Nanobody variants against a Streptomycetaceae STAS domain-containing protein

The target was a STAS domain-containing protein from Streptomycetaceae.

Target sequence: MAMVYADGVLRVERVGPPSVVRLAGEVDADNCVHVRSALDAQRTGYAGDVCVDAAFLEFIDVAGVRTLVETAGRMPSGLSVVVRSASVELCDLVSLAGWDGAPGLVLEKAVQR

Starting nanobody, numbered sequentially along the chain: DVQLVESGGGLVQAGGSLRLSCAASGFKDVPYHDYWGRQAPGKGREWVSGINFEMNTRAYASSVKGRFTISRDNAKNTLYLQMNNLKPEDTALYYCARWATHFATENPYWGQGTQVTVSS

Folding the sequences together gives this model.
Amino acid sequence: MAMVYADGVLRVERVGPPSVVRLAGEVDADNCVHVRSALDAQRTGYAGDVCVDAAFLEFIDVAGVRTLVETAGRMPSGLSVVVRSASVELCDLVSLAGWDGAPGLVLEKAVQR
Amino acid sequence: DVQLVESGGGLVQAGGSLRLSCAASGFKDVPYHDYWGRQAPGKGREWVSGINFEMNTRAYASSVKGRFTISRDNAKNTLYLQMNNLKPEDTALYYCARWATHFATENPYWGQGTQVTVSS
């Protein structure tokens, strides 16, 4: 596990193997550049899906969602940005923004027991 | 200049109701999606509710579902949040936000917020 970025509101970590980008805390227009950097490093450094763990993601705005969508659009044909443990709120925001069909983006909802 | 201005906050007893308004001005004549967020003192931000441009999709955070209702009056360019059965946990600065419905290169627009305080 390697810390990629941290401040008082957002932590971005690379965990694995296999390498997964873990988001914890809050993503917004002020810090989404750090999410983009981590995802781009995964996209250019790996031959496969870019996997995102959102289990500890507490807040995301439309700028954060746009970052996920734009990275997904840069994925090679047949590969995706896969967001695991996506909250209902994240899925609702993606749907409200009209991006739930975005090319290369896969949302896997959190499993409730 | 684009502007979102919230109003309708205040002090209310638990179990009470408030209706928040968000007046939008200066925006381009294009489709927008709107939402409400909130932030309690010393805590992280929370998404509360959203409504799409067509007003046929509304979503609510689980903590407010069944108690809060989002609506929009396009003639008045005003977003509303009806808050019923308020709880002390609902105490927060409430702000509205707006973003374009299509592929947007702009960041979302935010209001300054209106304070809601729910006493027990």

All structures were computed rather than measured, as was each verdict on whether a change strengthened, weakened or maintained binding.

The first mutant combined Y35→F in CDR1 with F103→V in CDR3. In the starting nanobody, which served as the initial template, Y35 grazed target D61 and F103 grazed target E70. Predicted binding was far weaker. No reliable bound structure emerged, so neither the lost hydroxyl nor the lost ring could be singled out.

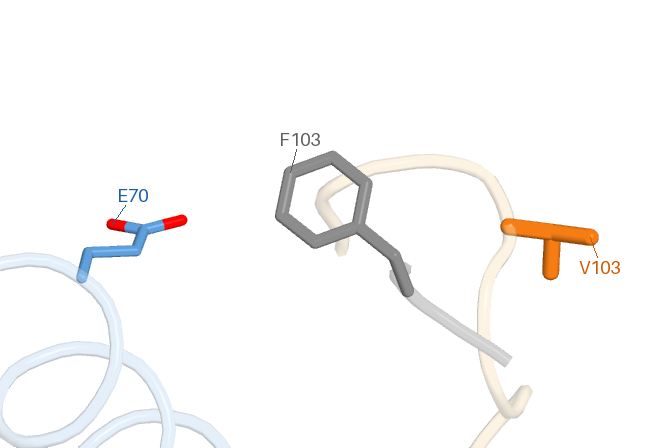
F103→V overlaid on the template's pose near target E70, with the old side chain gray, the new one orange and the target residue blue. Only one of the repeated predictions is pictured each time, with dashes for its possible hydrogen bonds; a bond that most other predictions lack is treated as absent in the text.

N52→S in CDR2 was paired with F103→R, replacing residues that only brushed target L96 and E70, respectively. The predicted effect was negative. Arginine could in principle pair with that glutamate, but the binder's placement was too uncertain to explain the result.

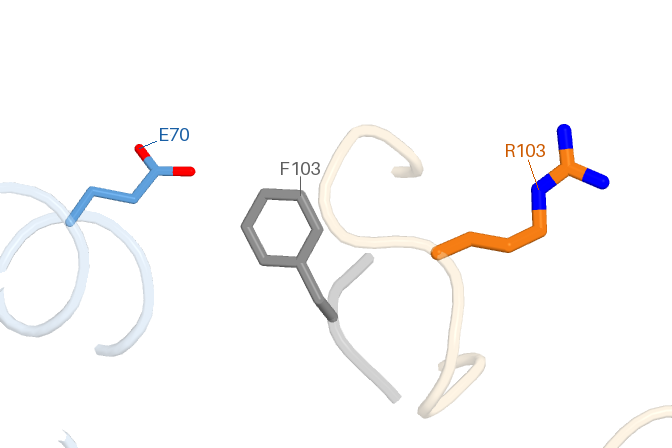
F103→R overlaid on the template's pose, beside target E70.

T57→K changed a CDR2 threonine that lay at the edge of target L96. Predicted binding was stronger, and the mutant became the template. The lysine hydrogen-bonded to the backbone of target S95, suggesting that its length let it engage a helix end that threonine had scarcely reached.

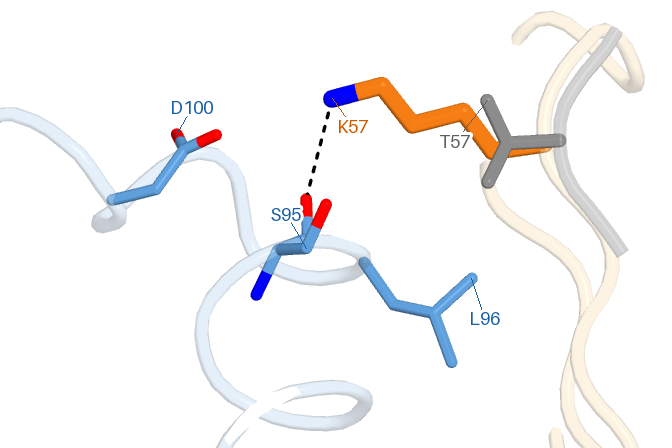
T57→K with target S95, L96 and D100.

H33→L in CDR1 came with W99→Y in CDR3. H33 had hydrogen-bonded to the backbone of target L96 and rested on target A97, while binder W99 lay against target V62. The pair had a positive predicted effect and was kept. L33 packed against target L96 and A97, and Y99 against target V62 and W99. Binder N52 picked up a hydrogen bond to the target L96 backbone, while N107 lost one to target R66. Leucine plausibly suited this nonpolar patch, though neither change was tested alone.

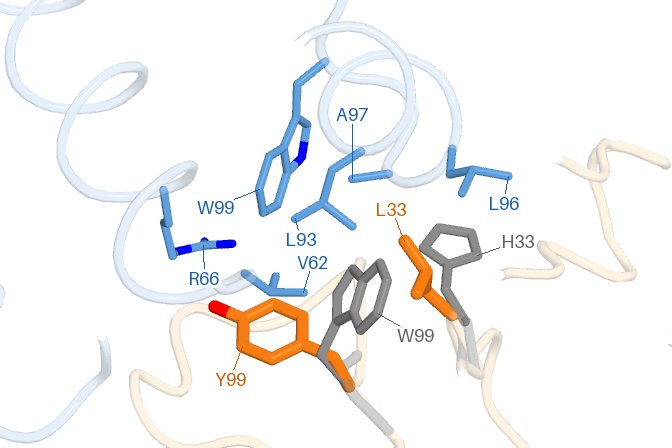
W99→Y and H33→L among target V62, R66, L93, L96, A97 and W99.

Y35→N shortened a CDR1 residue that by now pressed against target V62. This strengthened predicted binding, and N35 entered the template. The asparagine only skimmed target V62 and L93, but binder Y99 gained packing against target D61, and binder T101 against target A97. Removing the ring may have given CDR3 room to settle.

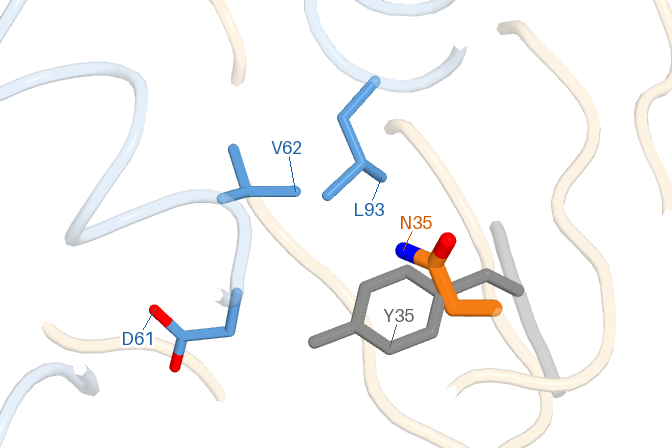
Y35→N near target D61, V62 and L93.

A100→D altered a CDR3 residue whose backbone hydrogen-bonded to target R66. Predicted binding was essentially unchanged, and the template kept alanine. The aspartate made the same backbone bond and no salt bridge, so its charge apparently added little.

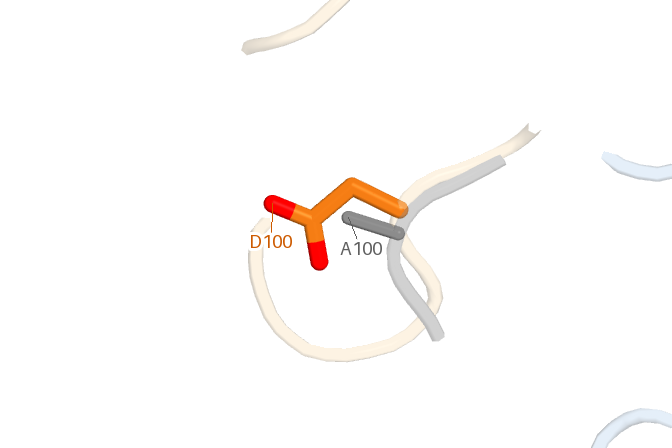
A100→D, with no target residue close enough to be drawn.

The next mutant carried N52→W and Y99→K. N52 lay against target L96, while Y99 hydrogen-bonded to target D61 and packed against both D61 and V62. The predicted effect was strongly negative, with no dependable model of the complex. Lysine may have been a poor substitute for the ring's flat surface, although the bulky tryptophan could also have been responsible.

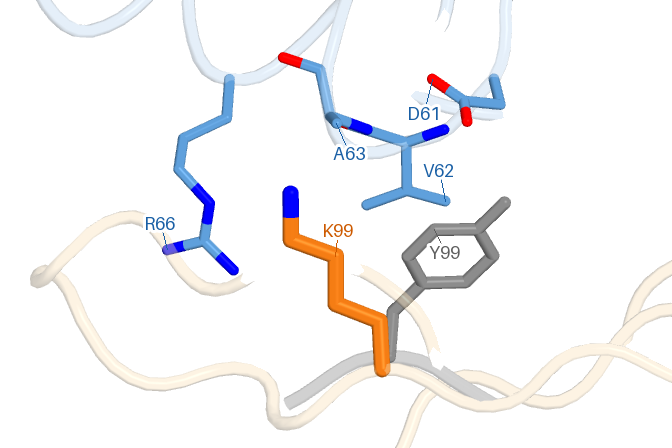
Y99→K overlaid on the template's pose, with target D61, V62, A63 and R66.

A59→V enlarged a CDR2 alanine that sat against target D92 and L96. Predicted binding weakened. Valine touched the same two residues, while binder T101 lost target A97. A branched side chain may have nudged the binder out of a close fit.

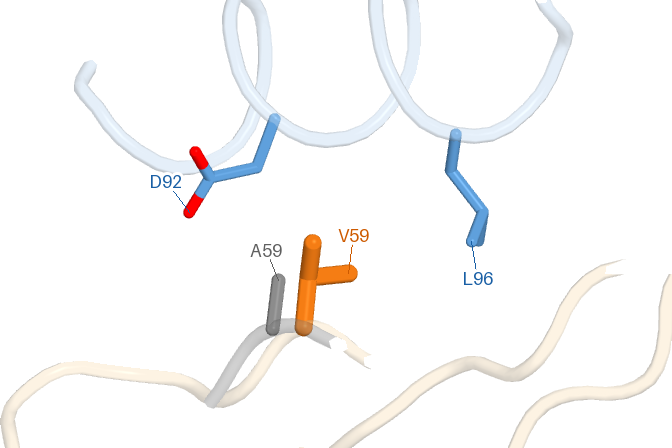
A59→V against target D92 and L96.

K57→I was combined with A100→S. K57 had formed hydrogen bonds to target S95 and a salt bridge to target D100, and the backbone of binder A100 held target R66. The predicted effect was neutral, and the template stayed. S100 preserved the backbone bond, while I57 packed against target L96, perhaps making up for the lost polar contacts.

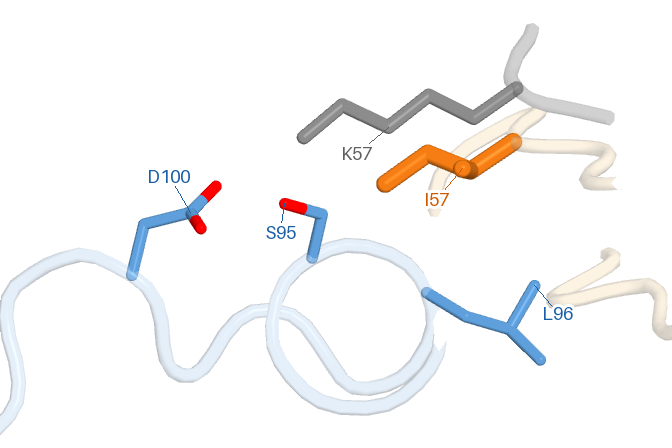
K57→I from the double mutant, with target S95, L96 and D100.

K57→I was then made alone, removing the same links to target S95 and D100. Predicted binding again held level, and lysine was retained. I57 leaned on target L96, binder N52 bonded to that residue's backbone and binder M55 reached target G98, while binder A59 and T101 lost contacts. CDR2 seemed to have two comparable ways of meeting this helix end.

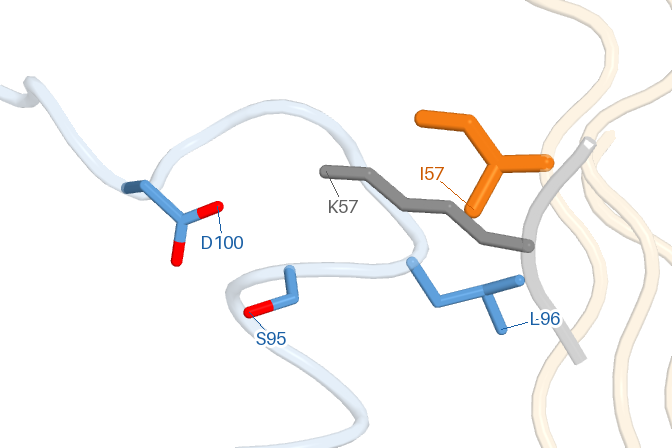
K57→I alone, with target S95, L96 and D100.

Another mutant joined K57→I to T101→D in CDR3, replacing the lysine at target S95 and D100 and a threonine resting on target A97. Predicted binding was weaker. I57 again met target L96, but D101 found no lasting partner, and binder A100 lost its bond to target R66. Since K57→I alone was neutral, the aspartate was the likely cause, perhaps because a charge is costly to bury against alanine.

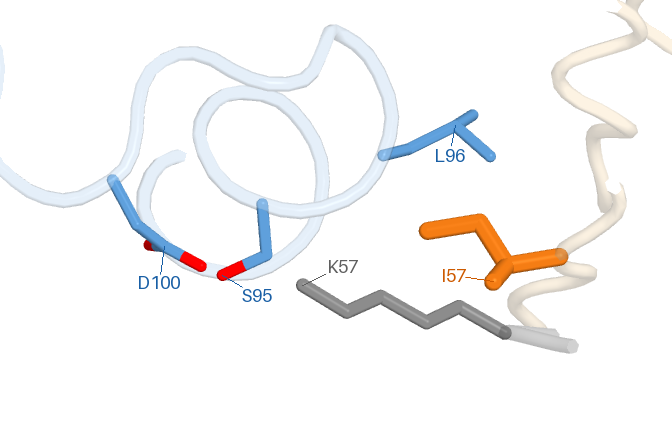
K57→I from the mutant also carrying T101→D, with target S95, L96 and D100.

T101→Y and P108→D changed two CDR3 residues that packed against target A97 and A29, respectively. The predicted effect was positive, and both were carried forward. Each new residue kept its predecessor's contact, and D108 added a salt bridge to target R66. Binder Y99 also gained target A63, and framework W110 gained target A29. The charge pair was a plausible reason, but its contribution could not be separated from the tyrosine's.

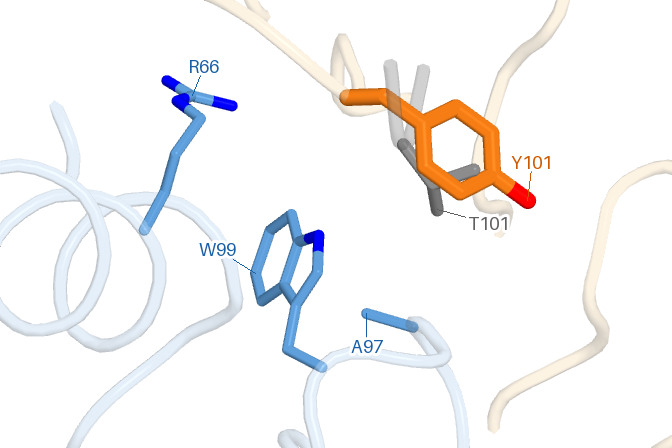
T101→Y with target R66, A97 and W99.

N35→S accompanied Y99→R. N35 had light contact with target V62, L93 and L96, whereas Y99 covered target D61, V62 and A63 and hydrogen-bonded to D61. Predicted binding fell sharply, and the binder could not be placed reliably. As with lysine, a positive charge may have failed to replace the ring despite the nearby aspartate, though the serine's part remained unknown.

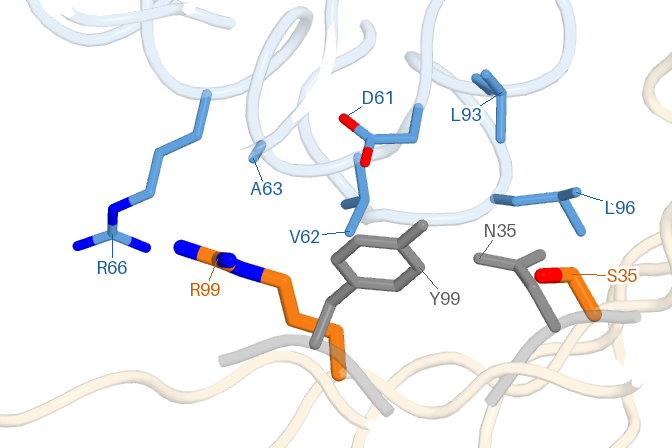
Y99→R and N35→S overlaid on the template's pose, with target D61, V62, A63, R66, L93 and L96.

K57→I was next paired with F103→P. In this template, K57 bonded to the backbone of target S95 and lay on target L96, while F103 skirted target R36, R66 and E70. There was no appreciable predicted effect, and neither change was adopted. I57 kept the packing on target L96 and P103 grazed target E70, suggesting that the phenyl ring was dispensable here.

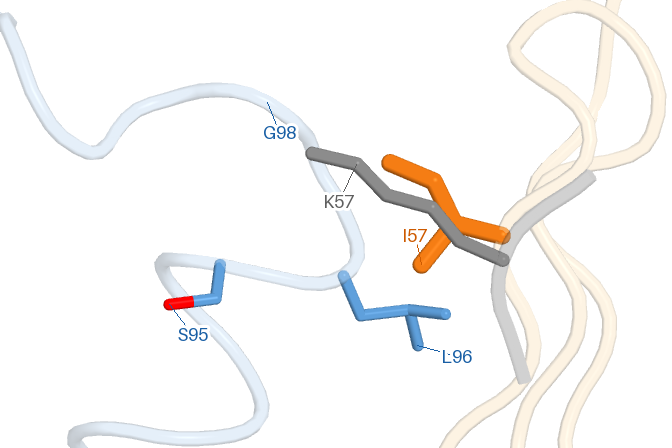
K57→I with target S95, L96 and G98.

Y99→V and D108→I replaced the tyrosine on target D61, V62 and A63 and the aspartate that touched target A29 and paired with R66. Predicted binding was much weaker. No trustworthy structure resulted, but these branched hydrocarbon side chains could supply neither the hydrogen bond nor the salt bridge, and either loss may have mattered.

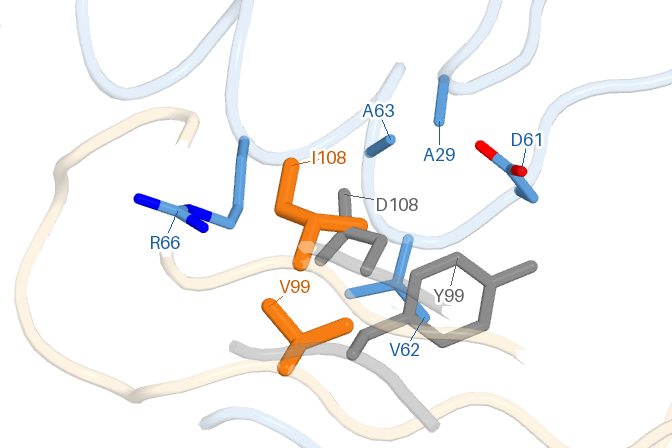
Y99→V and D108→I overlaid on the template's pose, with target A29, D61, V62, A63 and R66.

N52→K and K57→L both fell in CDR2, where N52 brushed target L96 and K57 engaged target S95 and L96. The predicted effect was negative. K52 packed against target L96 and hydrogen-bonded to the target A97 backbone, L57 hardly reached the target, and binder Y101 shifted from target A97 to W99. The new contacts apparently did not repay those lost, though neither change was isolated.

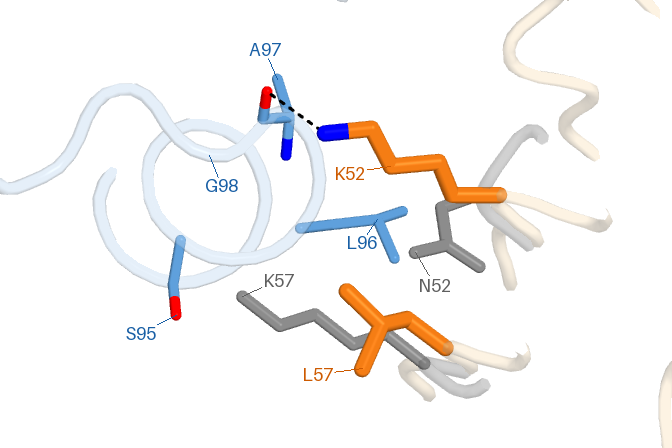
K57→L and N52→K with target S95, L96, A97 and G98.

K57→S and Y101→I shortened the lysine at target S95 and L96 and the tyrosine on target A97. Predicted binding stayed about the same, leaving the template in place. Both new residues made only glancing contact, but binder N52 engaged target L96 and M55 met target G98, which may have compensated.

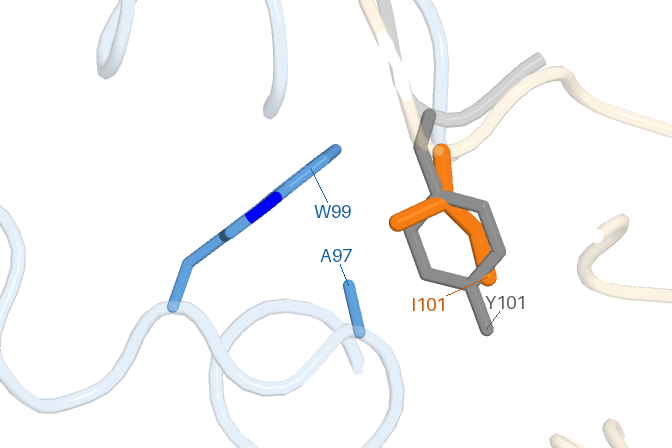
Y101→I near target A97 and W99.

A59→F was made with Y99→M. A59 now only grazed target L96, while Y99 still held target D61, V62 and A63. The predicted effect was large and negative, and no convincing complex was modelled. Methionine lacks tyrosine's ring and hydroxyl, and phenylalanine may have crowded a site where even valine was unfavorable.

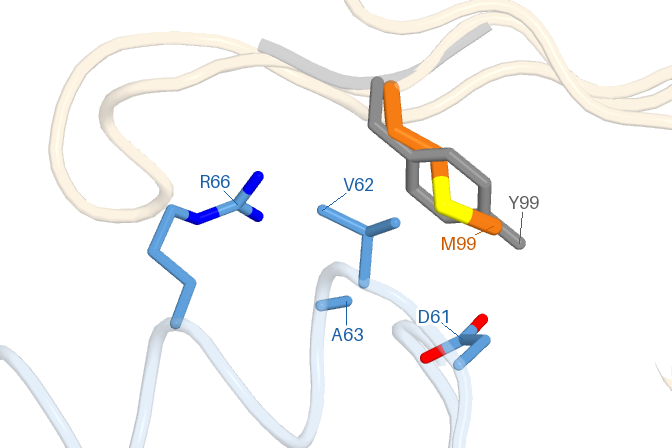
Y99→M overlaid on the template's pose, with target D61, V62, A63 and R66.

N35→L replaced the CDR1 asparagine lying loosely beside target V62, L93 and L96. Predicted binding came out weaker. Leucine packed against target V62, as the original tyrosine had, but binder Y99 lost target A63 and D108 lost target A29. Packing from position 35 again seemed to come at the expense of CDR3.

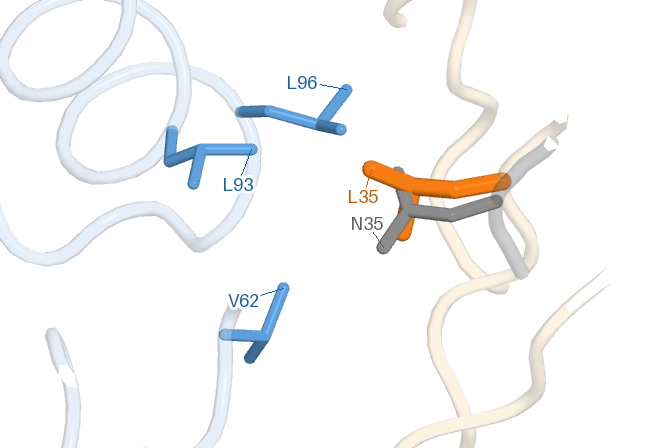
N35→L with target V62, L93 and L96.

The best design overall carried H33→L, Y35→N, T57→K, W99→Y, T101→Y and P108→D. Its predicted binding was far stronger than that of the starting nanobody, and its interface was modelled with confidence.

Final sequence: DVQLVESGGGLVQAGGSLRLSCAASGFKDVPYLDNWGRQAPGKGREWVSGINFEMNKRAYASSVKGRFTISRDNAKNTLYLQMNNLKPEDTALYYCARYAYHFATENDYWGQGTQVTVSS

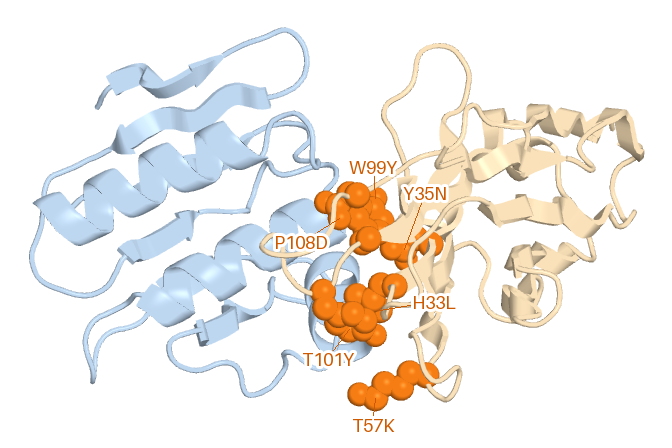
The whole final complex, with the target pale blue, the binder pale orange and the side chains that differ from the start as orange spheres.

The predictions favored a binder with tyrosine at 99, packing across target D61, V62 and A63 and hydrogen-bonding to D61. They also favored aspartate at 108 opposite target R66, which was further held by the backbone of binder residue 100, whether alanine, serine or aspartate. The nonpolar patch at target L96 and A97 suited leucine at binder position 33 and an uncharged residue such as tyrosine at 101. Lysine at 57 reached target S95, although isoleucine did about as well through packing. Unvaried framework residues completed the interface: R45 formed salt bridges with target E26 and D28, W47 lay on target E89, D92 and L93, and W110 on target A29 and D30.

The predictions disfavored bulky hydrophobic residues in place of binder N35, enlargement of A59 and a negative charge at 101. Every mutant that replaced Y99, whether with lysine, arginine, valine or methionine, had far weaker predicted binding, although each also carried a second change.